Student: The target is a bacterial nitroreductase: MDILQLITKNRSYRRFDNSRKLEDTFLSELVDAARLSQSGANAQPLRYITVNTPDMCEKLYAHLLWAGRLKEWDGPVEEERPTAYVVVLADKQAPKIAMPLVDSGLAMQNMCLYAISKGVGSCMIGNFIKPEIKKLLEIDERYELMWVVALGYPVENVVLETVKDDVAYHRDAEGNHYVPKYKAEDILLNKF

The starting design is a 63-residue minibinder: MSEVERIIEALYEELMKRSPKKRAKELFERLAKLYLEAYENGDENAEQLLEDLIDFVFGPDII

Here is the predicted structure of the unmutated complex.
């Protein structure tokens, strides 16, 4: 598969086939993809927790906010909820030169590109109830909880479109999810 | 109204501008309750819970 086709398919998916589980070996492959990302000063401050049992997925789901800008949508119905998660943490004891926020974007992008190359959709969630997740997953105070990456086989159609006047993602009556993107020519300021 | 309650109310108003929906309200109320209880009990975790509440309101949506 061409890398640009892979990048095109790598969208945020928010609805999944809850009947199709993801195995531990696949989640280990996701962490392997993440650890290979570039890291500021090679400090590698990120740590991961994987979640794929139905009971733990349900408990984790309860603390997540989905698509805050979709006013009438409170998250996927039970049959469309993720079947796995990767929780992204930063080691607070990492040296001060570490860049955990930058690193997390690079690592999650590698993870999500690998996932979609196997037909698995993802969503990098930044809005959640941190103390409840820390309690649920027994996260030590040494670690900062940064992101929750939701995973599953997608059951929604995600459509790229050219932005006109609003970058906000939106849906139509049939449930298609639209992501407006600027044209390359509008964000390429100059050539030298 | 106490200063803590005023802070919580201001954060709620900002959240409803950004994500005016039932689930956002429910999650906010759960986290705000944890913060208020910790503050009222002199719990050393109160400051972290306030930061968690602020991060919930102003944090990233979904990448």
């Amino acid at each position: 598969m061409d890398i640009l086709q892979l990048i095109t398919k790598n969208r945020s998916y928010r609805r999944f086939d809850n009947s199709r589980k993801l195995e531990d070996t696949f989640l280990s492959e996701l962490v392997d993809a993440a650890r290979l990302s570039q890291s500021g000063a090679n400090a590698q401050p990120l740590r991961y927790i994987t979640v794929n049992t139905p009971d733990m997925c349900e408990k984790l789901y309860a603390h997540l906010l989905w698509a805050g800008r979709l006013k009438e949508w409170d998250g996927p119905v039970e049959e469309e909820r993720p079947t796995a998660y990767v929780v992204v943490l930063a080691d607070k004891q990492a040296p001060k030169i570490a860049m955990p926020l930058v690193d997390s974007g690079l690592a999650m992008q590698n993870m999500c590109l690998y996932a979609i190359s196997k037909g698995v959709g993802s969503c990098m969630i930044g809005n959640f109830i941190k103390p409840e997740i820390k309690k649920l997953l027994e996260i030590d105070e040494r670690y900062e909880l940064m992101w929750v990456v939701a995973l599953g086989y997608p059951v929604e159609n995600v459509v790229l479109e050219t932005v006109k006047d609003d970058v906000a993602y939106h849906r139509d009556a049939e449930g298609n999810h639209y992501v407006p993107k600027y044209k390359a020519e509008d964000i390429l300021l100059n050539k030298f | 109204m106490s200063e803590v309650e005023r802070i919580i109310e201001a954060l709620y108003e900002e959240l409803m501008k950004r994500s005016p929906k039932k689930r956002a309200k429910e999650l906010f109320e759960r986290l705000a309750k944890l913060y208020l209880e910790a503050y009222e009990n002199g719990d050393e975790n109160a400051e972290q819970l306030l930061e968690d509440l602020i991060d919930f309101v102003f944090g990233p949506d979904i990448i």

How does it sit?

Tutor: Its second and third helices lie against target L65, I129 and P131. Binder K21 hydrogen-bonds to the backbone of the target loop spanning W66 to W73, and the binder's tail reaches M124 and W147. Every structure and binding effect here, however plausible, is computed rather than measured.

Student: What does L34E+P60V do? Binder L34 grazes target P131 and E132, while P60, in the tail, rests on target G126 and W147.

Tutor: Predicted binding is about unchanged, so the starting design remains the template. E34 sits near the like charge of target E132, and V60 makes only faint contact.

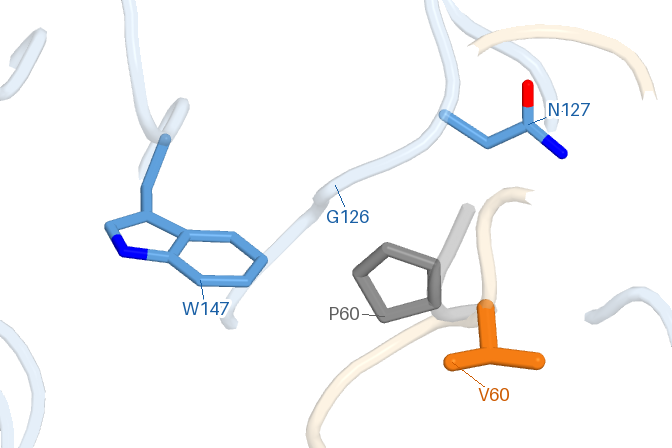
P60V near target G126, N127 and W147, with the old side chain gray, the new one orange and target residues blue. These views use one predicted model apiece and draw its polar contacts as dashes; the text follows the consensus of the predictions, so the two can differ.

Student: And R18T+R23S? R18, in helix 1, brushes target G68. R23, in helix 2, hydrogen-bonds to the backbone of target Y61 and L64 and contacts L65 and D74.

Tutor: This is a far poorer predicted binder, with no reliable pose. Serine may be too short to fill R23's place, but either edit could be responsible.

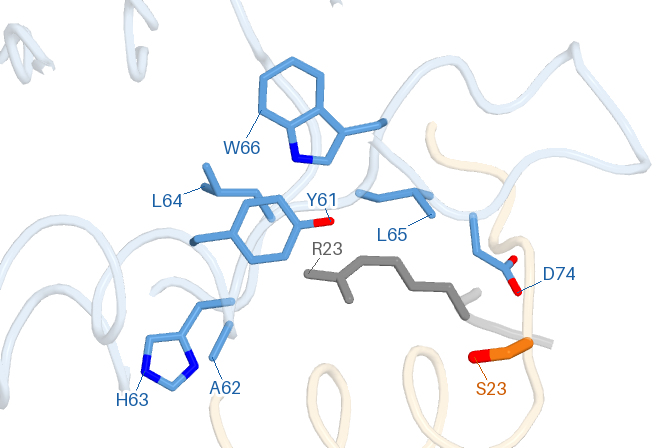
R23S laid onto the earlier design's pose, near target Y61, L64, L65 and D74.

Student: What about I63D? The binder's last residue lies against target M124 and W147, with backbone bonds to S12 and M124.

Tutor: It is a better predicted binder and becomes the template. The tail rearranges: D63 forms a salt bridge with target R14 and hydrogen bonds with H177 and K181, while binder D61 also pairs with R14. Negative charge probably suits this basic patch.

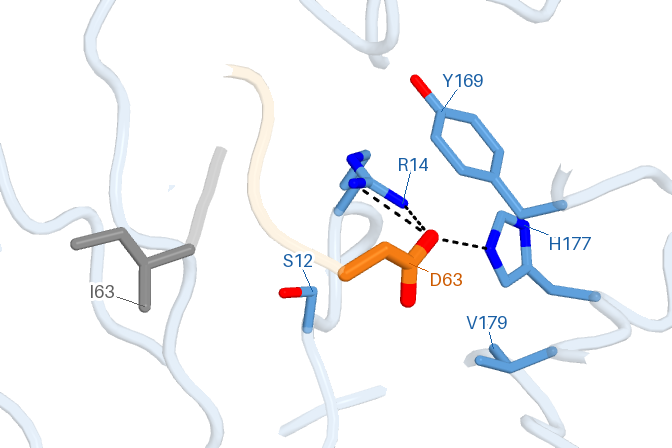
I63D, with the old binder laid onto the new pose, near target R14, Y169 and H177.

Student: Suppose we take L34F+D63H, changing the helix 2 leucine near target P131 and the aspartate paired with R14.

Tutor: The pair is predicted to destabilize the complex. F34 meets target P131 and E132, and H63 hydrogen-bonds to R14 and H177. The lost salt bridge may outweigh the added contact, though neither edit is isolated.

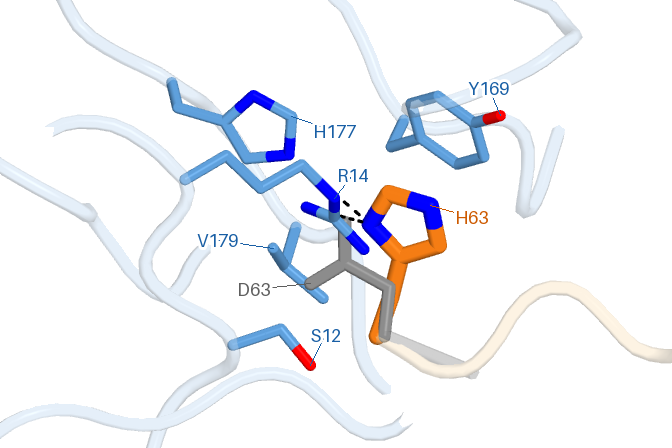
D63H beside target R14, Y169 and H177.

Student: How does K21S+D63Q fare? K21 bonds to the backbone of target W66, A67, L70 and W73, and D63 pairs with R14.

Tutor: It is a much poorer predicted binder. S21 only skims the loop, and Q63 keeps hydrogen bonds to target R14 and H177 without a salt bridge. Losing both charged anchors plausibly explains it.

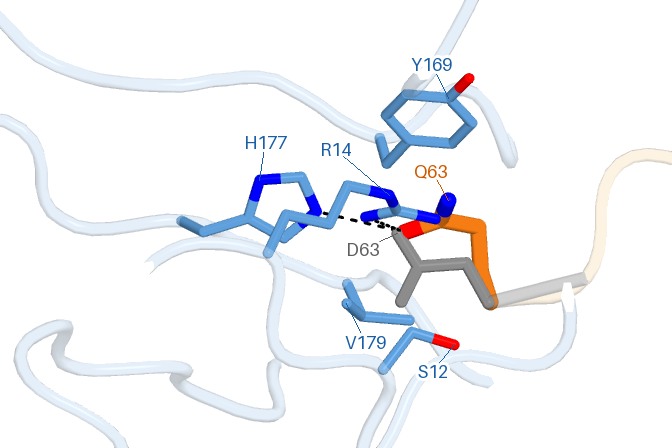
D63Q beside target R14, Y169 and H177.

Student: What of S19Q? This loop serine touches target G68 and bonds to its backbone.

Tutor: Predicted binding hardly moves, and the template stays. Q19 trades the hydrogen bond for contact with target L65, apparently an even exchange.

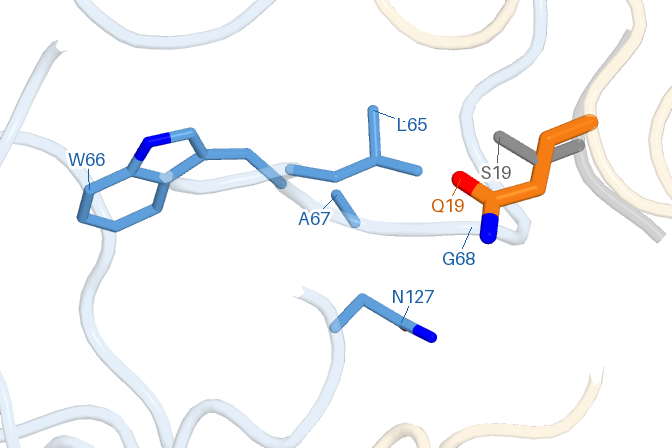
S19Q near target L65 and G68.

Student: And S19Q+I62F? Besides that serine, it changes I62, which now lies against target M124 and W147, its backbone bonded to S12 and R14.

Tutor: This design is predicted to stabilize the complex, and both edits enter the template. F62 keeps the same partners. Since S19Q alone is neutral, the gain likely comes from the aromatic ring fitting better against methionine and tryptophan.

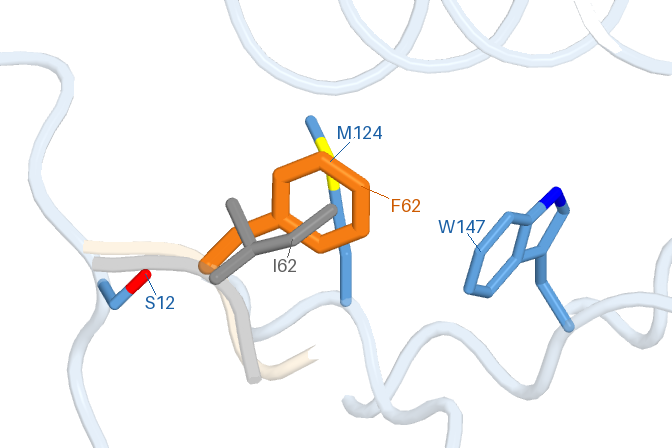
I62F beside target S12, M124 and W147.

Student: Next is K17E+L27I. K17, in helix 1, grazes target K71, and L27, in helix 2, sits against target L65 and I129.

Tutor: The predicted complex is greatly destabilized. E17 has no lasting contact, and I27 keeps both partners, but binder R23 loses its hold on target Y61. Branching near the backbone might disturb the fit, though the charge reversal could also matter.

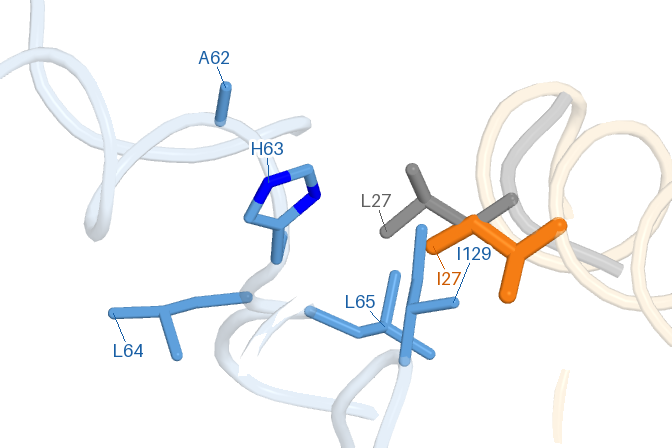
L27I near target L65 and I129.

Student: What happens with F56N+P60K? F56, in helix 3, nestles against target L65, N127 and F128. P60 touches W147 and shares a backbone bond with G126.

Tutor: It is a far poorer predicted binder, and the pose shifts. N56 contacts target K130 instead, while K60 keeps the backbone bond but leaves W147. Removing a large ring from a hydrophobic patch is a likely contributor.

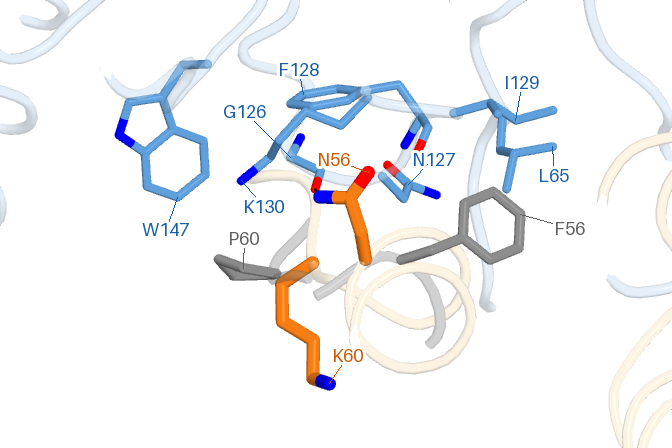
F56N+P60K near target L65, G126, F128, K130 and W147.

Student: And L31F+P60V? L31, in helix 2, meets target I129 and P131, and P60 again starts beside G126 and W147.

Tutor: Together they give a better predicted binder, which becomes the template. F31 keeps the same partners, V60 adds a backbone bond to target N127, and binder D52 gains a salt bridge with target K130. A larger ring or a freer backbone could help. P60V also appeared in a neutral pair, so the credit is unsettled.

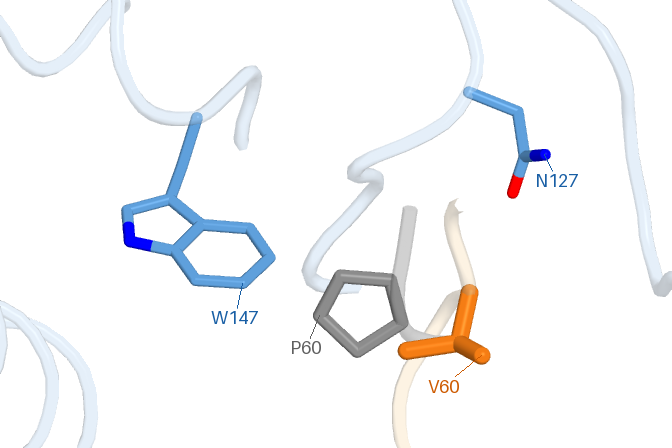
P60V near target N127 and W147.

Student: Consider L27H+F62Q. L27 contacts target L64, L65 and I129, and F62 covers M124 and W147.

Tutor: These are predicted to destabilize the complex severely. H27 adds hydrogen bonds to the backbone of target A62 and L64, and Q62 keeps its partners. Both put polar groups against hydrophobic surfaces, which probably costs more than the new bonds repay.

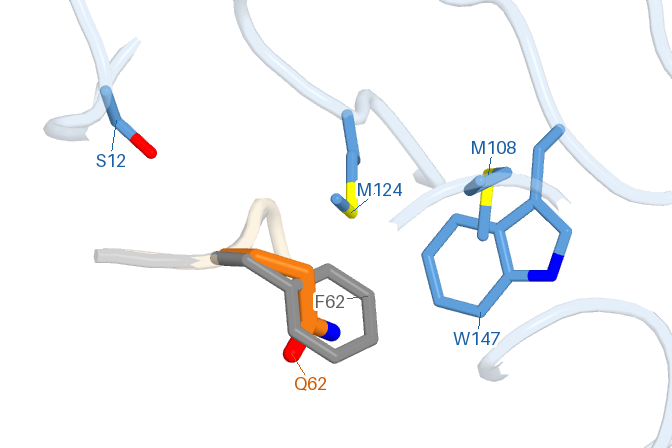
F62Q beside target M124 and W147.

Student: How about R30N+F56L? R30, in helix 2, hydrogen-bonds to target A62 and H63 and touches I129. F56 lies against L65, N127 and F128.

Tutor: A much poorer predicted binder results. N30 makes no steady contact, and L56 keeps target L65 and F128 but only its backbone bond to N127. Shorter side chains seem to fall short, though the blame cannot be divided.

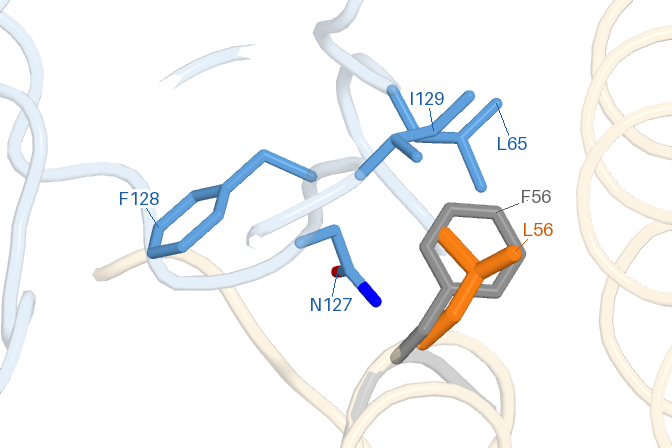
F56L near target L65, N127 and F128.

Student: What does K21P do alone? The lysine makes its backbone bonds to the target loop and touches K71 and E72.

Tutor: It is predicted to destabilize the complex. P21 touches target G68, K71 and D74 but makes none of those bonds. Like serine, it cannot put a positive amine among the loop's carbonyls, which is probably what matters.

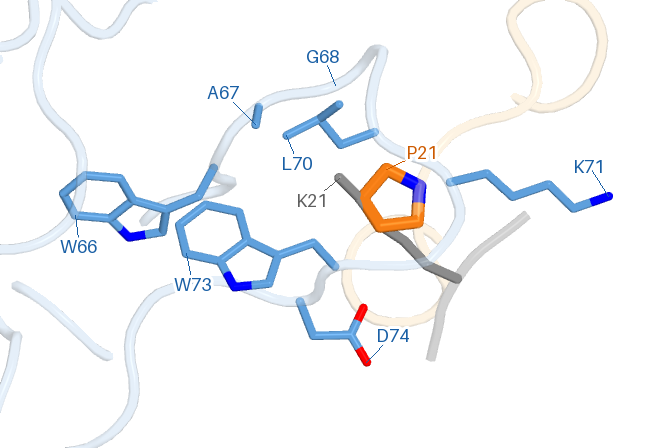
K21P near target W66, A67, L70 and W73.

Student: And L27T, at the leucine against target L64, L65 and I129?

Tutor: That is a poorer predicted binder. T27 keeps L65 and I129 but loses L64. With the isoleucine and histidine designs, this suggests the site prefers both leucine's shape and its hydrophobicity.

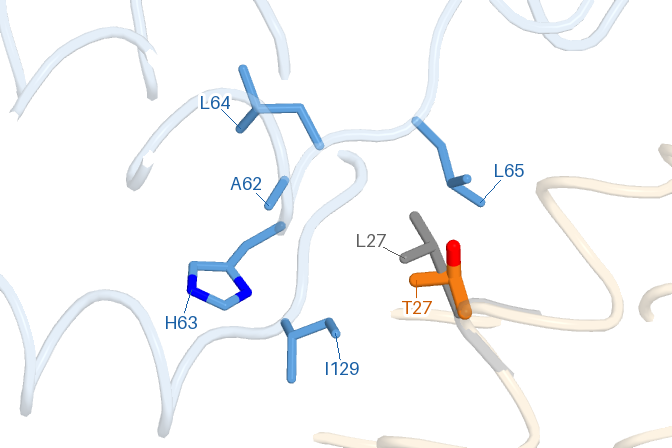
L27T near target L64, L65 and I129.

Student: What about A24E+F62H? A24, in helix 2, touches target L65. F62 covers M124 and W147, with backbone bonds to S12, R14 and M124.

Tutor: The modelled complex is strongly destabilized. E24 puts a charge against target L65, and H62 retains only W147, losing those backbone bonds. Either polar replacement could be costly.

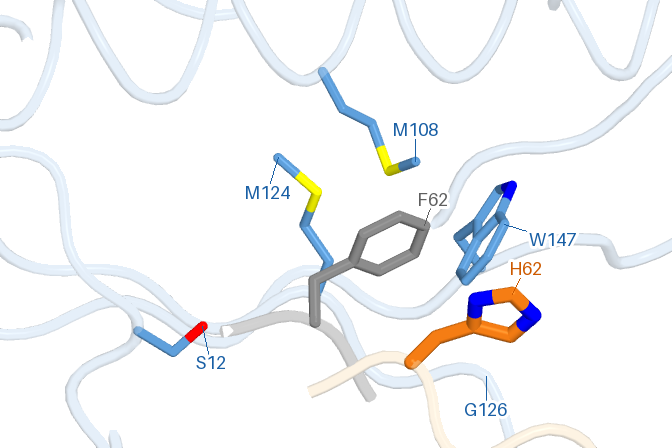
F62H near target S12, M124 and W147.

Student: And R23M? The arginine bonds to the backbone of target Y61 and L64 and contacts Y61, L65 and D74.

Tutor: Predicted binding stays about level, so the template is unchanged. M23 loses the side-chain hydrogen bonds but still touches target L65 and D74, and keeps its backbone bond to D74. Given the earlier serine design, length may matter more than charge here.

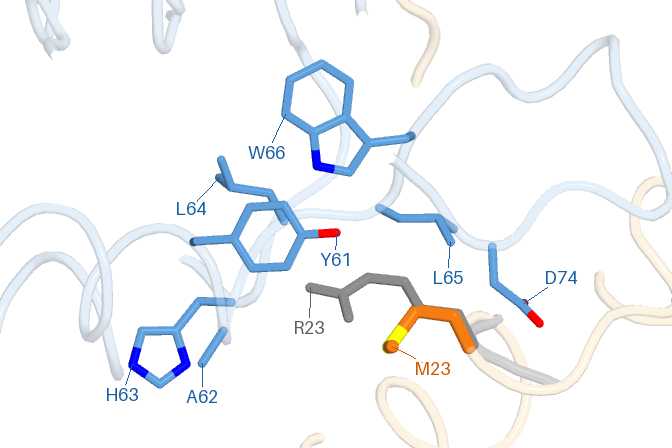
R23M near target Y61, L64, L65 and D74.

Student: Which design is best overall?

Tutor: The template carrying S19Q+L31F+P60V+I62F+I63D, a far better predicted binder than the start, with a confidently modelled interface: MSEVERIIEALYEELMKRQPKKRAKELFERFAKLYLEAYENGDENAEQLLEDLIDFVFGVDFD

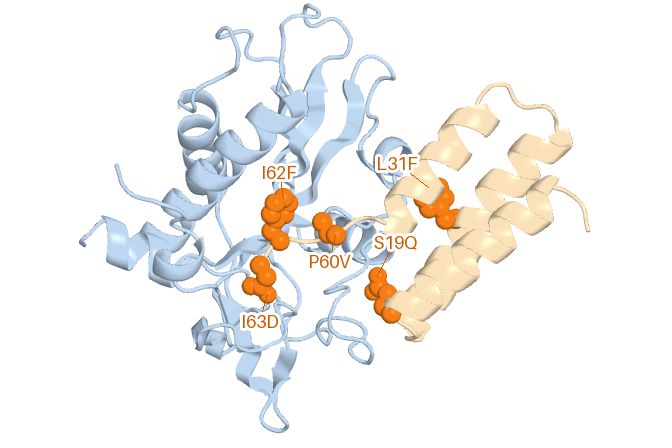
The final complex, with the target pale blue, the binder pale orange and side chains that differ from the start as orange spheres.

Student: So what does this target want?

Tutor: The predictions favor an acidic residue at binder position 63, facing target R14, and phenylalanine at 62, against M124 and W147. They favor lysine at 21 for the target loop's backbone, and leucine at 27 against L64, L65 and I129.

Evidence from paired edits, which is less certain, supports F56, R30 and the combination of F31 with V60. Position 23 accepts arginine or methionine, and 19 accepts serine or glutamine. The predictions argue against removing the charges at 21 and 63, shrinking 30 and 56 together, or placing polar side chains at 27 and 62.